Learning a binding site one change at a time: a nanobody against a fibronectin type III domain

R59 is the residue to know first on this target, a fibronectin type III domain-containing protein from Eurotatoria, a group of rotifers. It is a long, positively charged arginine on a loop, and in the starting model four binder residues meet it or its backbone. Around it lie greasy and polar neighbors: V60 and P61 on the loop, then V22, T24, F62 and E64 on strands.

Target sequence: MKILDTPEGPLGISEIKPDSCVLTWKPPKNDGGSPISNYIIEKFDTKKGDWQKVSSFCRVPFYEVTGLNEGSEYKFRVSAENIYGQSTPLECEKPIIAKHPFSMFN

The binder is a nanobody, a single antibody domain that grips with three loops, CDR1, CDR2 and CDR3. Residues are numbered sequentially along the chain, not by an antibody scheme.

Starting binder: QVQLVESGGGLVQAGGSLRLSCAASRSIFKEYLIGWYRQAPGKQRELVADIISQGSPYYADSVKGRFTIARDNAKNTAYLQMNSLKPEDTAVYYCNALSYIGRILDLWGQGTQVTVSS

Predicted starting complex, target first:
Amino acid sequence: MKILDTPEGPLGISEIKPDSCVLTWKPPKNDGGSPISNYIIEKFDTKKGDWQKVSSFCRVPFYEVTGLNEGSEYKFRVSAENIYGQSTPLECEKPIIAKHPFSMFN
Amino acid sequence: QVQLVESGGGLVQAGGSLRLSCAASRSIFKEYLIGWYRQAPGKQRELVADIISQGSPYYADSVKGRFTIARDNAKNTAYLQMNSLKPEDTAVYYCNALSYIGRILDLWGQGTQVTVSS
């Protein structure tokens, strides 16, 4: 059996707020012969330097990441998983900063 | 305005079967995840089963082997076949649709009561 493909990109990041954002992607083109069970979502806080799991059981090709620290810079990656294993991850093209969409002052 | 309408609930004796339906008012069943949740009085709402267009269906351990989820995209309807019902399955059952349409859309039906008598 083949390992399922990486999720299809781009890994979109939208609705960026001081404590959250929304990730979007597309399912892998090829599931390797077994249906996709879930996606695994990870974040990378550039201050901390480690990939950390956000979710291990996301059932859909989108996810609202919460609990971000305002002003921090984050990268994200998403892997697909089925009974045969975990795909290579789809990474975002560039990091984002968790902040208000138009202004950080009032 | 999209609505989800559950039907098929009722009173049934232990060991019996019911089939729940969740009909959408628009073609949202091309969306990625349709799920059934339940809530008994005084308890938290819990996921029972869900189904997506690409992926395996999910079942809570408490219902595996007894419940089957299916979807009919042409009819914009999802089904929960409930066999070998137990009094512990008594709850209000809710249909949920989770999708992305430029924003996350998290829709809930009004619920349908399932009561399983001993």
């Amino acid at each position: 059996m083949k390992i399922l493909d990486t999720p299809e990109g781009p890994l979109g990041i939208s609705e960026i707020k001081p404590d959250s954002c929304v990730l979007t992607w597309k399912p892998p083109k090829n599931d390797g012969g077994s249906p996709i069970s879930n996606y695994i979502i990870e974040k990378f806080d550039t201050k901390k330097g480690d990939w950390q799991k956000v979710s291990s059981f996301c059932r859909v090709p989108f996810y609202e990441v919460t609990g971000l620290n305002e002003g921090s810079e984050y990268k994200f990656r998403v892997s697909a998983e089925n009974i045969y294993g975990q795909s290579t991850p789809l990474e975002c093209e560039k990091p984002i900063i968790a902040k208000h969409p138009f202004s950080m002052f009032n | 305005q999209v609505q989800l309408v559950e039907s098929g609930g009722g009173l049934v004796q232990a060991g019996g079967s019911l089939r729940l339906s969740c009909a959408a008012s628009r073609s949202i069943f091309k969306e990625y995840l349709i799920g059934w949740y339940r809530q008994a009085p005084g308890k938290q709402r819990e996921l029972v089963a869900d189904i997506i267009s690409q992926g395996s269906p999910y079942y809570a351990d408490s219902v595996k082997g007894r419940f089957t989820i299916a979807r009919d995209n042409a009819k914009n309807t999802a089904y929960l076949q409930m066999n070998s019902l137990k009094p512990e399955d008594t709850a209000v059952y809710y249909c949920n649709a989770l999708s992305y349409i430029g924003r996350i859309l998290d829709l809930w039906g009004q619920g349908t009561q399932v009561t399983v008598s001993s």

In this start, D50 forms a salt bridge with R59, L33 rests against R59 and V60, and L98, Y100 and I104 cover the area around F62. Every structure and every binding outcome here is computed; none is measured. Each candidate alters the best design so far, called the template, and replaces it only if predicted to bind better.

Q: The first candidate is I52N. I52, in CDR2, is a greasy residue that only grazes the target's R59. Classify the effect of I52N on predicted binding to the target as increased, decreased, or unchanged.

A: Increased, by prediction, so N52 joins the template. Its side chain now hydrogen-bonds to the backbone of the target's I36. The likely reason is polarity: asparagine can make such a bond and isoleucine cannot.

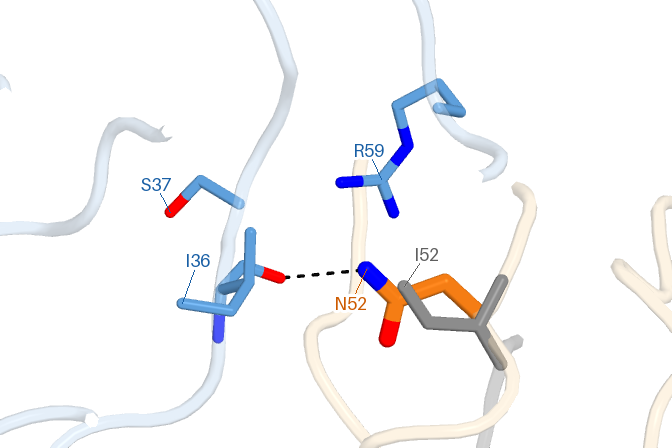
I52N in close-up, with the old side chain in gray, the new one in orange and the target's I36, S37 and R59 in blue. Dashes in these pictures mark polar contacts in a single prediction; the text goes by what most predictions agree on, which may be fewer bonds.

Q: Next comes L33Y/S56G/L98Y. L33 (CDR1) rests against R59 and V60, S56 (CDR2) bonds to R59 through its backbone, and L98 (CDR3) covers V60 and F62. I would like to ask, if you don't mind, whether this trio is bad news for the predicted binding.

A: Yes, it's very bad news, according to the model, and the template stays. No settled binding pose emerges, so there are no new contacts to read. Two bulkier tyrosines may not fit where leucines did, but the three changes can't be told apart.

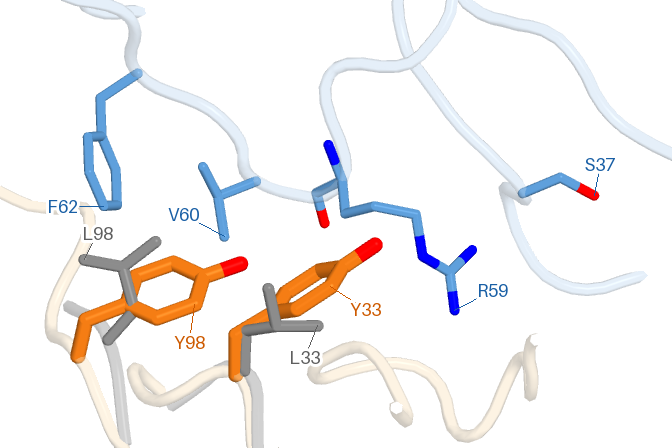
L33Y and L98Y laid onto the earlier design's pose, near the target's S37, R59, V60 and F62.

Q: Now N52R/Y100T/I104K. The side chain of N52 holds the backbone of I36. In CDR3, Y100 lies on V22, T24 and F62, and I104 on F62 and E64. I'd be much obliged if you could tell me whether these changes improve the predicted affinity.

A: No, predicted affinity drops sharply, and the template is unchanged. Again the model can't place the binder with confidence. The set removes an aromatic ring and a greasy side chain from around F62, a plausible cause, though no single change can be blamed.

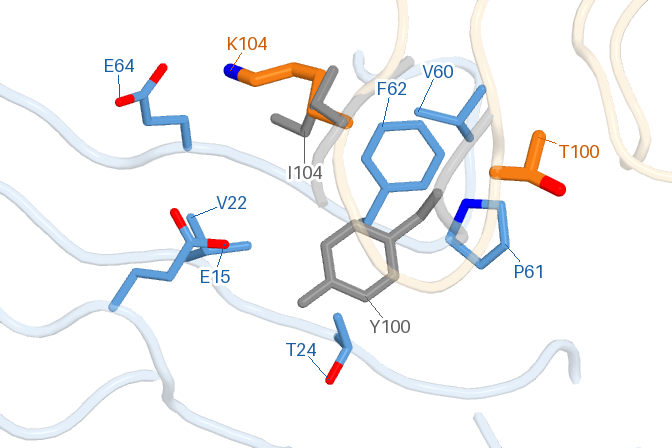
Y100T and I104K laid onto the earlier design's pose, near the target's V22, T24, F62 and E64.

Q: This candidate is S56Y/Y58D/L98Q. S56 offers its backbone to R59, Y58 (also CDR2) grazes R59, and L98 covers V60 and F62. If it isn't too much trouble, could you let me know whether the trio is likely to hurt the predicted interaction?

A: Yes, it likely hurts it, and the template stays. Y56 gains P35, I36 and S37 while keeping the backbone bond, D58 still grazes R59, and Y100 gains a hydrogen bond to E15. Q98, however, only skims F62. Swapping a greasy side chain for a polar one there may cost more than the gains return.

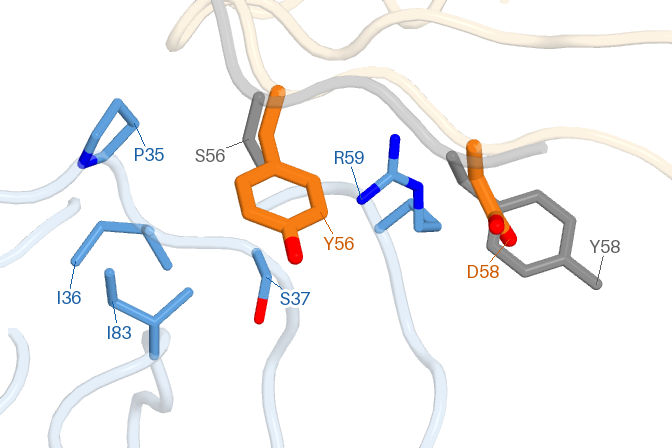
S56Y and Y58D beside the target's P35, I36, S37 and R59.

Q: Consider N52A/P57A/Y100F. N52 bonds to the backbone of I36, P57 (CDR2) grazes R59, and Y100 lies on V22, T24 and F62. Would this candidate help or hurt the predicted interaction with the target?

A: Hurt, the model says, so the template is kept. F100 covers the same three residues and I104 gains V22, but A52 merely grazes R59. Alanine's side chain can't hydrogen-bond, which may explain part of the loss; the trio leaves the shares unknown.

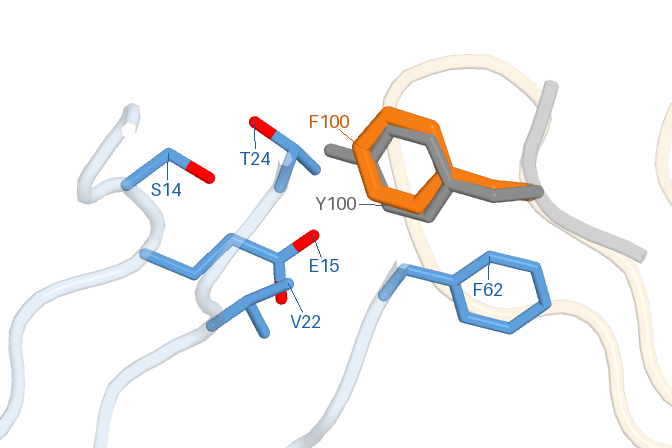
Y100F among the target's V22, T24 and F62, with S14 and E15 nearby.

Q: Here is S56H/P57A/I104Y. S56 bonds to R59 through its backbone, P57 grazes R59, and I104 covers F62 and E64. Classify the effect on predicted binding as increased, decreased, or unchanged.

A: Decreased, by prediction, and the template holds. Yet H56 gains I36, S37 and a further hydrogen bond to R59, while Y104 keeps its neighbors and bonds to the backbone of E64. The contacts don't explain this result.

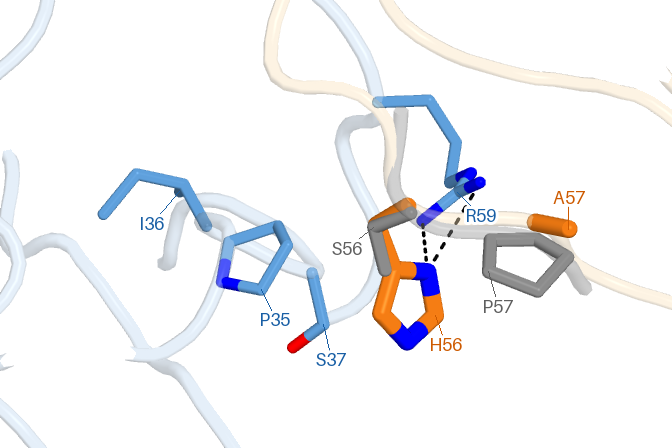
S56H and P57A beside the target's P35, I36, S37 and R59.

Q: Now G55Q/Y58Q/S99L. G55 (CDR2) has no steady partner on the target, Y58 grazes R59, and S99 (CDR3) grazes F62. I would like to ask, if you don't mind, whether this is bad news for the predicted binding.

A: No, it's good news in the model, and all three changes enter the template. Q58 now lies against R59, Q55 grazes P35, and L99 still only skims F62. Elsewhere, E31 gains P27 and P61 and I104 gains V22, while L33 loses V60 and Y100 loses V22. The firmer contact at R59 may help, but the credit can't be divided.

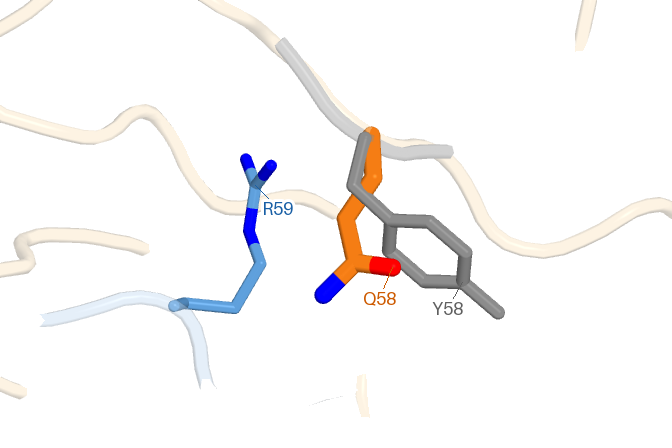
Y58Q beside the target's R59.

Q: The next candidate is L33Y/L99A/G102I. L33 rests on R59, L99 grazes F62, and G102 (CDR3) grazes E15. I'd be much obliged if you could tell me whether it improves the predicted affinity.

A: No, predicted affinity falls steeply, and the template stays. Y33 actually gains V60, and positions 99 and 102 touch what they did before. The one listed loss is between E31 and the target's P27, too little to account for so large a drop.

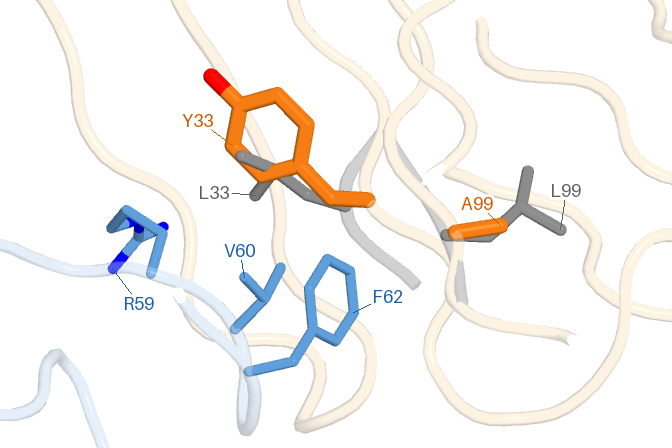
L33Y and L99A near the target's R59, V60 and F62.

Q: A single change now: Y100L. Y100 lies against T24 and F62. If it isn't too much trouble, could you let me know whether Y100L is likely to hurt the predicted interaction?

A: Yes, it likely hurts it badly; the template is kept. The model loses its settled pose, and with only one change the blame falls on position 100. Leucine is greasy but not aromatic, which suggests that the ring of tyrosine matters beside F62.

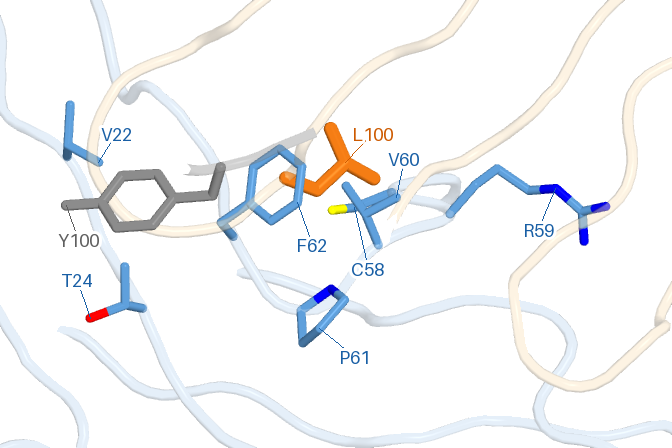
Y100L laid onto the earlier design's pose, near the target's V22, T24, V60 and F62.

Q: Another single change: I51K. I51, in CDR2, only grazes R59. Would I51K help or hurt the predicted interaction with the target?

A: Hurt, and heavily, in the model's view, so the template stands. K51 still grazes R59, and N52 even gains a hydrogen bond to that residue's backbone. Lysine and arginine are both positive, so repulsion is a reasonable inference.

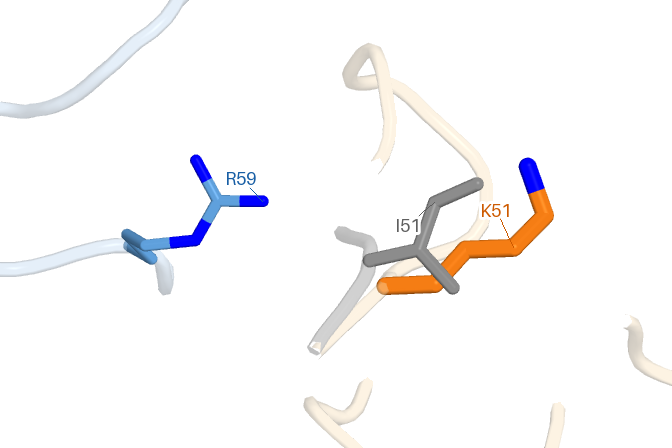
I51K beside the target's R59.

Q: Take L33I/Y100R. L33 rests on R59, and Y100 on T24 and F62. Classify the effect on predicted binding as increased, decreased, or unchanged.

A: Decreased, by a wide predicted margin, and the template remains. No trustworthy pose appears. Arginine at 100 brings a charge and no aromatic ring, which probably matters given what leucine did there; the role of L33I stays open.

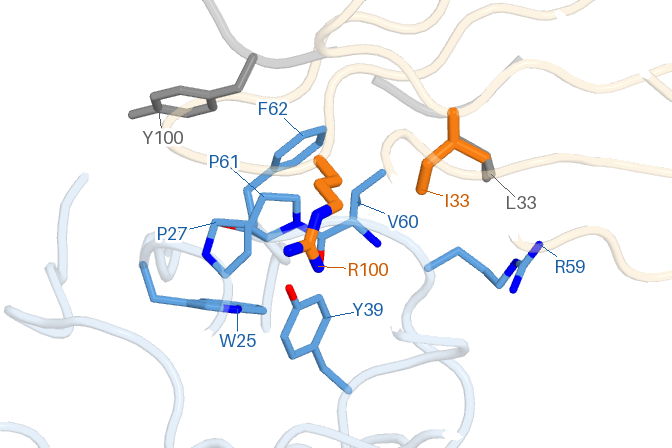
Y100R and L33I laid onto the earlier design's pose, near the target's W25, R59, V60 and F62.

Q: This one is N52R/L99E/R103L. N52 bonds to the backbone of I36, L99 grazes F62, and R103 (CDR3) grazes E15. I would like to ask, if you don't mind, whether it is bad news for the predicted binding.

A: Yes, it's very bad news by the model's reckoning; the template is untouched. The binder again has no reliable placement. One possible factor is that R103L takes a positive charge away from negative E15, but the three changes came together.

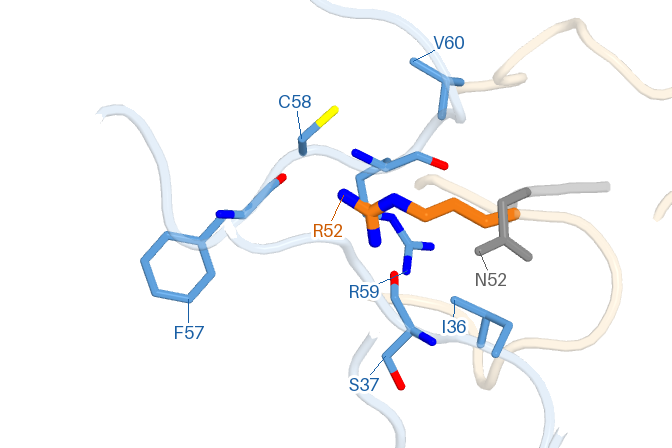
N52R laid onto the earlier design's pose, near the target's I36, S37, R59 and V60.

Q: Now S56Q alone. S56 meets R59 through its backbone. I'd be much obliged if you could tell me whether S56Q improves the predicted affinity.

A: No, predicted affinity drops a long way, and the template stays. Q56 keeps the backbone bond and adds P35, while E31 loses P27. The longer side chain may be too large for this spot, but the contacts alone don't settle it.

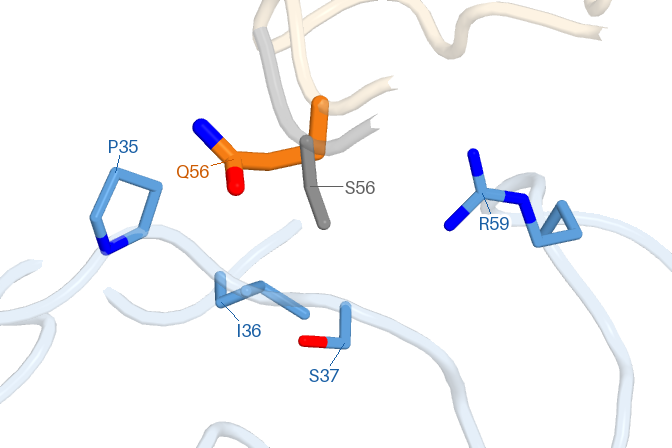
S56Q beside the target's P35, I36, S37 and R59.

Q: Next, Q55F. Q55 only grazes P35. If it isn't too much trouble, could you let me know whether Q55F is likely to hurt the predicted interaction?

A: Yes, it likely hurts it a great deal, so the template is kept. F55 reaches I36, S37, Y39 and R59, L33 gains V60, and Q54 gains P27. But N52 trades its bond to the backbone of I36 for one to the backbone of R59, Q54 leaves I36, and E31 leaves P27. The bulky ring perhaps wins contacts by disturbing its neighbors.

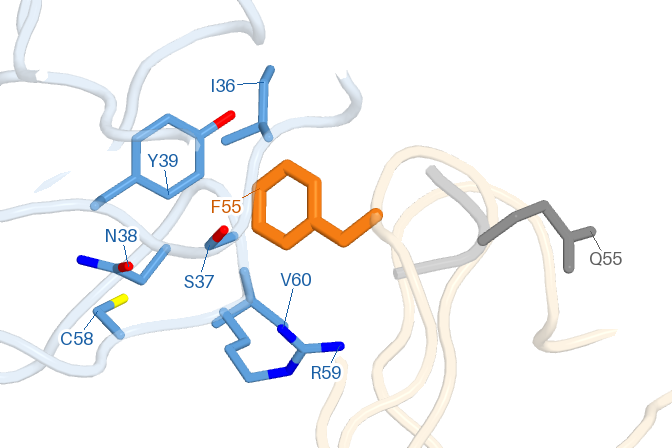
Q55F among the target's I36, S37, Y39 and R59.

Q: Consider E31N/S53A. E31 (CDR1) lies against P27 and P61, and S53 (CDR2) has no steady partner. Would this pair help or hurt the predicted interaction with the target?

A: Help, the model predicts, and both changes enter the template. N31 covers the same two prolines and A53 still touches nothing steadily. Perhaps a negative charge gains little beside nonpolar prolines, though the pair isn't separated.

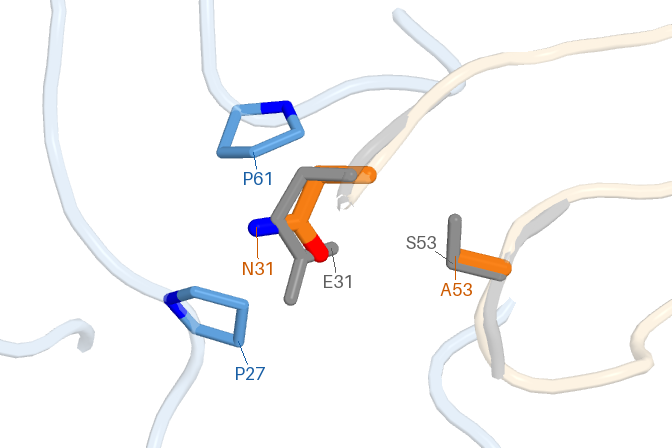
E31N and S53A near the target's P27 and P61.

Q: Now N52W. In the current template, the side chain of N52 bonds to the backbone of both I36 and S37. Classify the effect of N52W on predicted binding as increased, decreased, or unchanged.

A: Decreased, and greatly, in the prediction; the template stays. W52 covers V60 and P61 and L33 gains V60, but the bonds to I36 and S37 go, N31 loses P61, and Q54 loses I36. Tryptophan's size probably upsets a spot that suited a small polar residue.

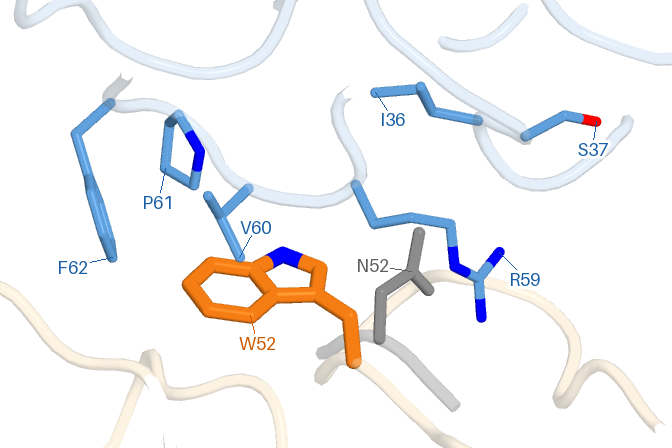
N52W near the target's I36, S37, V60 and P61.

Q: Here is D50E/L98I. D50, in CDR2, holds R59 in a salt bridge, and L98 covers F62. I would like to ask, if you don't mind, whether this is bad news for the predicted binding.

A: Yes, it's bad news, by prediction, and the template holds. E50 keeps the salt bridge and also lies against R59, I98 still covers F62, and S56 gains a hydrogen bond to R59. Only N52's bond to the backbone of S37 is lost. Even these close relatives seem not to be equivalent, and the contacts give no clear reason.

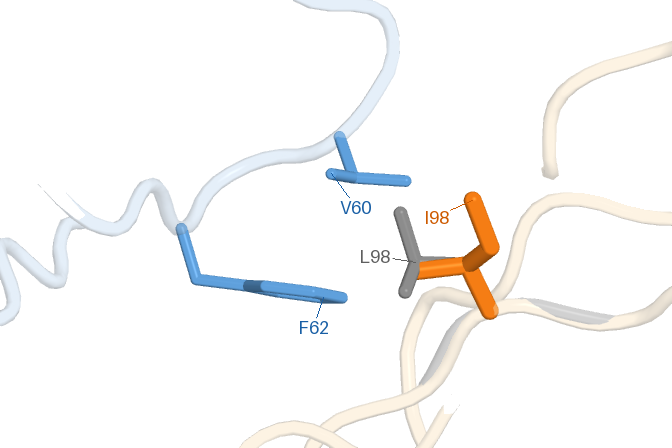
L98I beside the target's V60 and F62.

Q: Then D50N/P57H/G102V. D50 has its salt bridge with R59, P57 grazes R59, and G102 grazes E15. I'd be much obliged if you could tell me whether it improves the predicted affinity.

A: No, predicted affinity plunges, and the template remains. The model offers no dependable pose. Asparagine carries no charge, so it can't form a salt bridge with R59; that is a likely contributor, though not an isolated one.

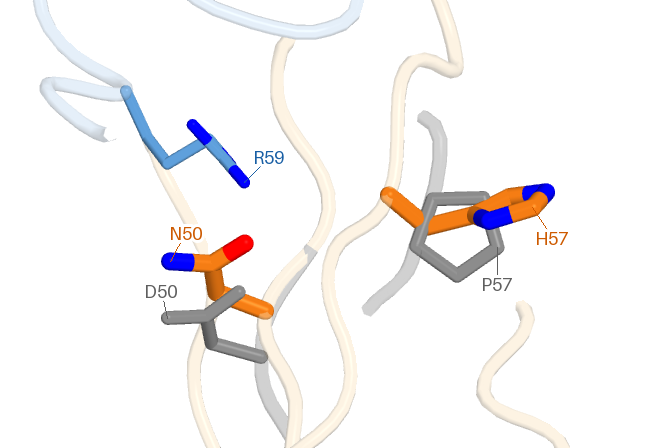
D50N and P57H beside the target's R59.

Q: Consider N52L/I104D. N52 bonds to the backbone of I36 and S37, and I104 covers V22, F62, Y63 and E64. If it isn't too much trouble, could you let me know whether the pair is likely to hurt the predicted interaction?

A: Yes, it likely hurts it severely, and the template stays. Once more the pose is lost. Aspartate puts a negative charge near negative E64 and among greasy neighbors, a probable cost, but N52L may share the blame.

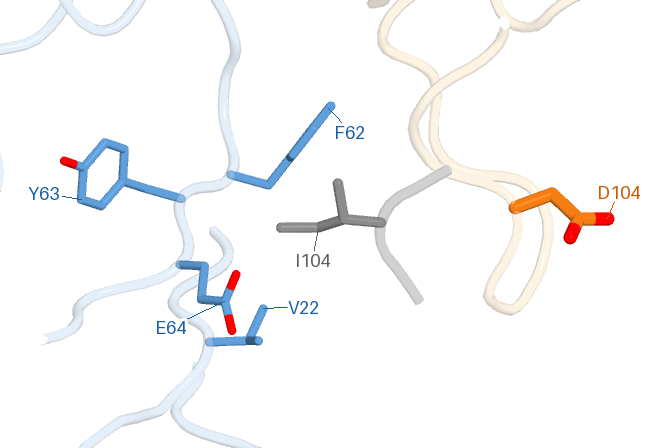
I104D laid onto the earlier design's pose, near the target's V22, F62, Y63 and E64.

The best design is therefore the template that took in E31N/S53A. It carries six changes from the start, E31N, I52N, S53A, G55Q, Y58Q and S99L, and is predicted to bind far better than the start.

Final binder: QVQLVESGGGLVQAGGSLRLSCAASRSIFKNYLIGWYRQAPGKQRELVADINAQQSPQYADSVKGRFTIARDNAKNTAYLQMNSLKPEDTAVYYCNALLYIGRILDLWGQGTQVTVSS

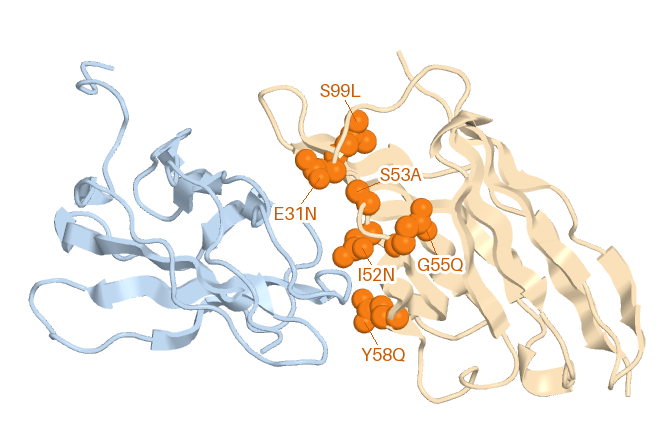
The whole final complex, with the target in pale blue, the binder in pale orange and the side chains that differ from the start as orange spheres.

What does this target want from a binder? Around R59, the predictions favor a negative charge at position 50, with aspartate ahead of the alternatives tried, though those came in combinations. They favor glutamine at 58, lying against R59, and serine at 56, whose backbone bonds to R59. Glutamine at 56 fails alone, and glycine, tyrosine and histidine sit in losing sets. A positive charge at 51 is best avoided.

At position 52, the predictions favor a small polar side chain that can reach the backbone of I36 and S37. Asparagine helps alone and tryptophan hurts alone; alanine, arginine and leucine appear only in losing groups. Nearby, 55 accepts glutamine within a winning set but not phenylalanine, and asparagine at 31 suits P27 and P61.

Around F62, the predictions favor tyrosine at 100. Leucine there fails alone, and phenylalanine keeps the contacts but belongs to a losing trio. Leucine at 33 and 98 and isoleucine at 104 are the safest choices, since every replacement tried there sits in a losing group, including both charged ones at 104. The broader lesson is that added contacts don't guarantee better predicted binding: several candidates gain them and still fall behind.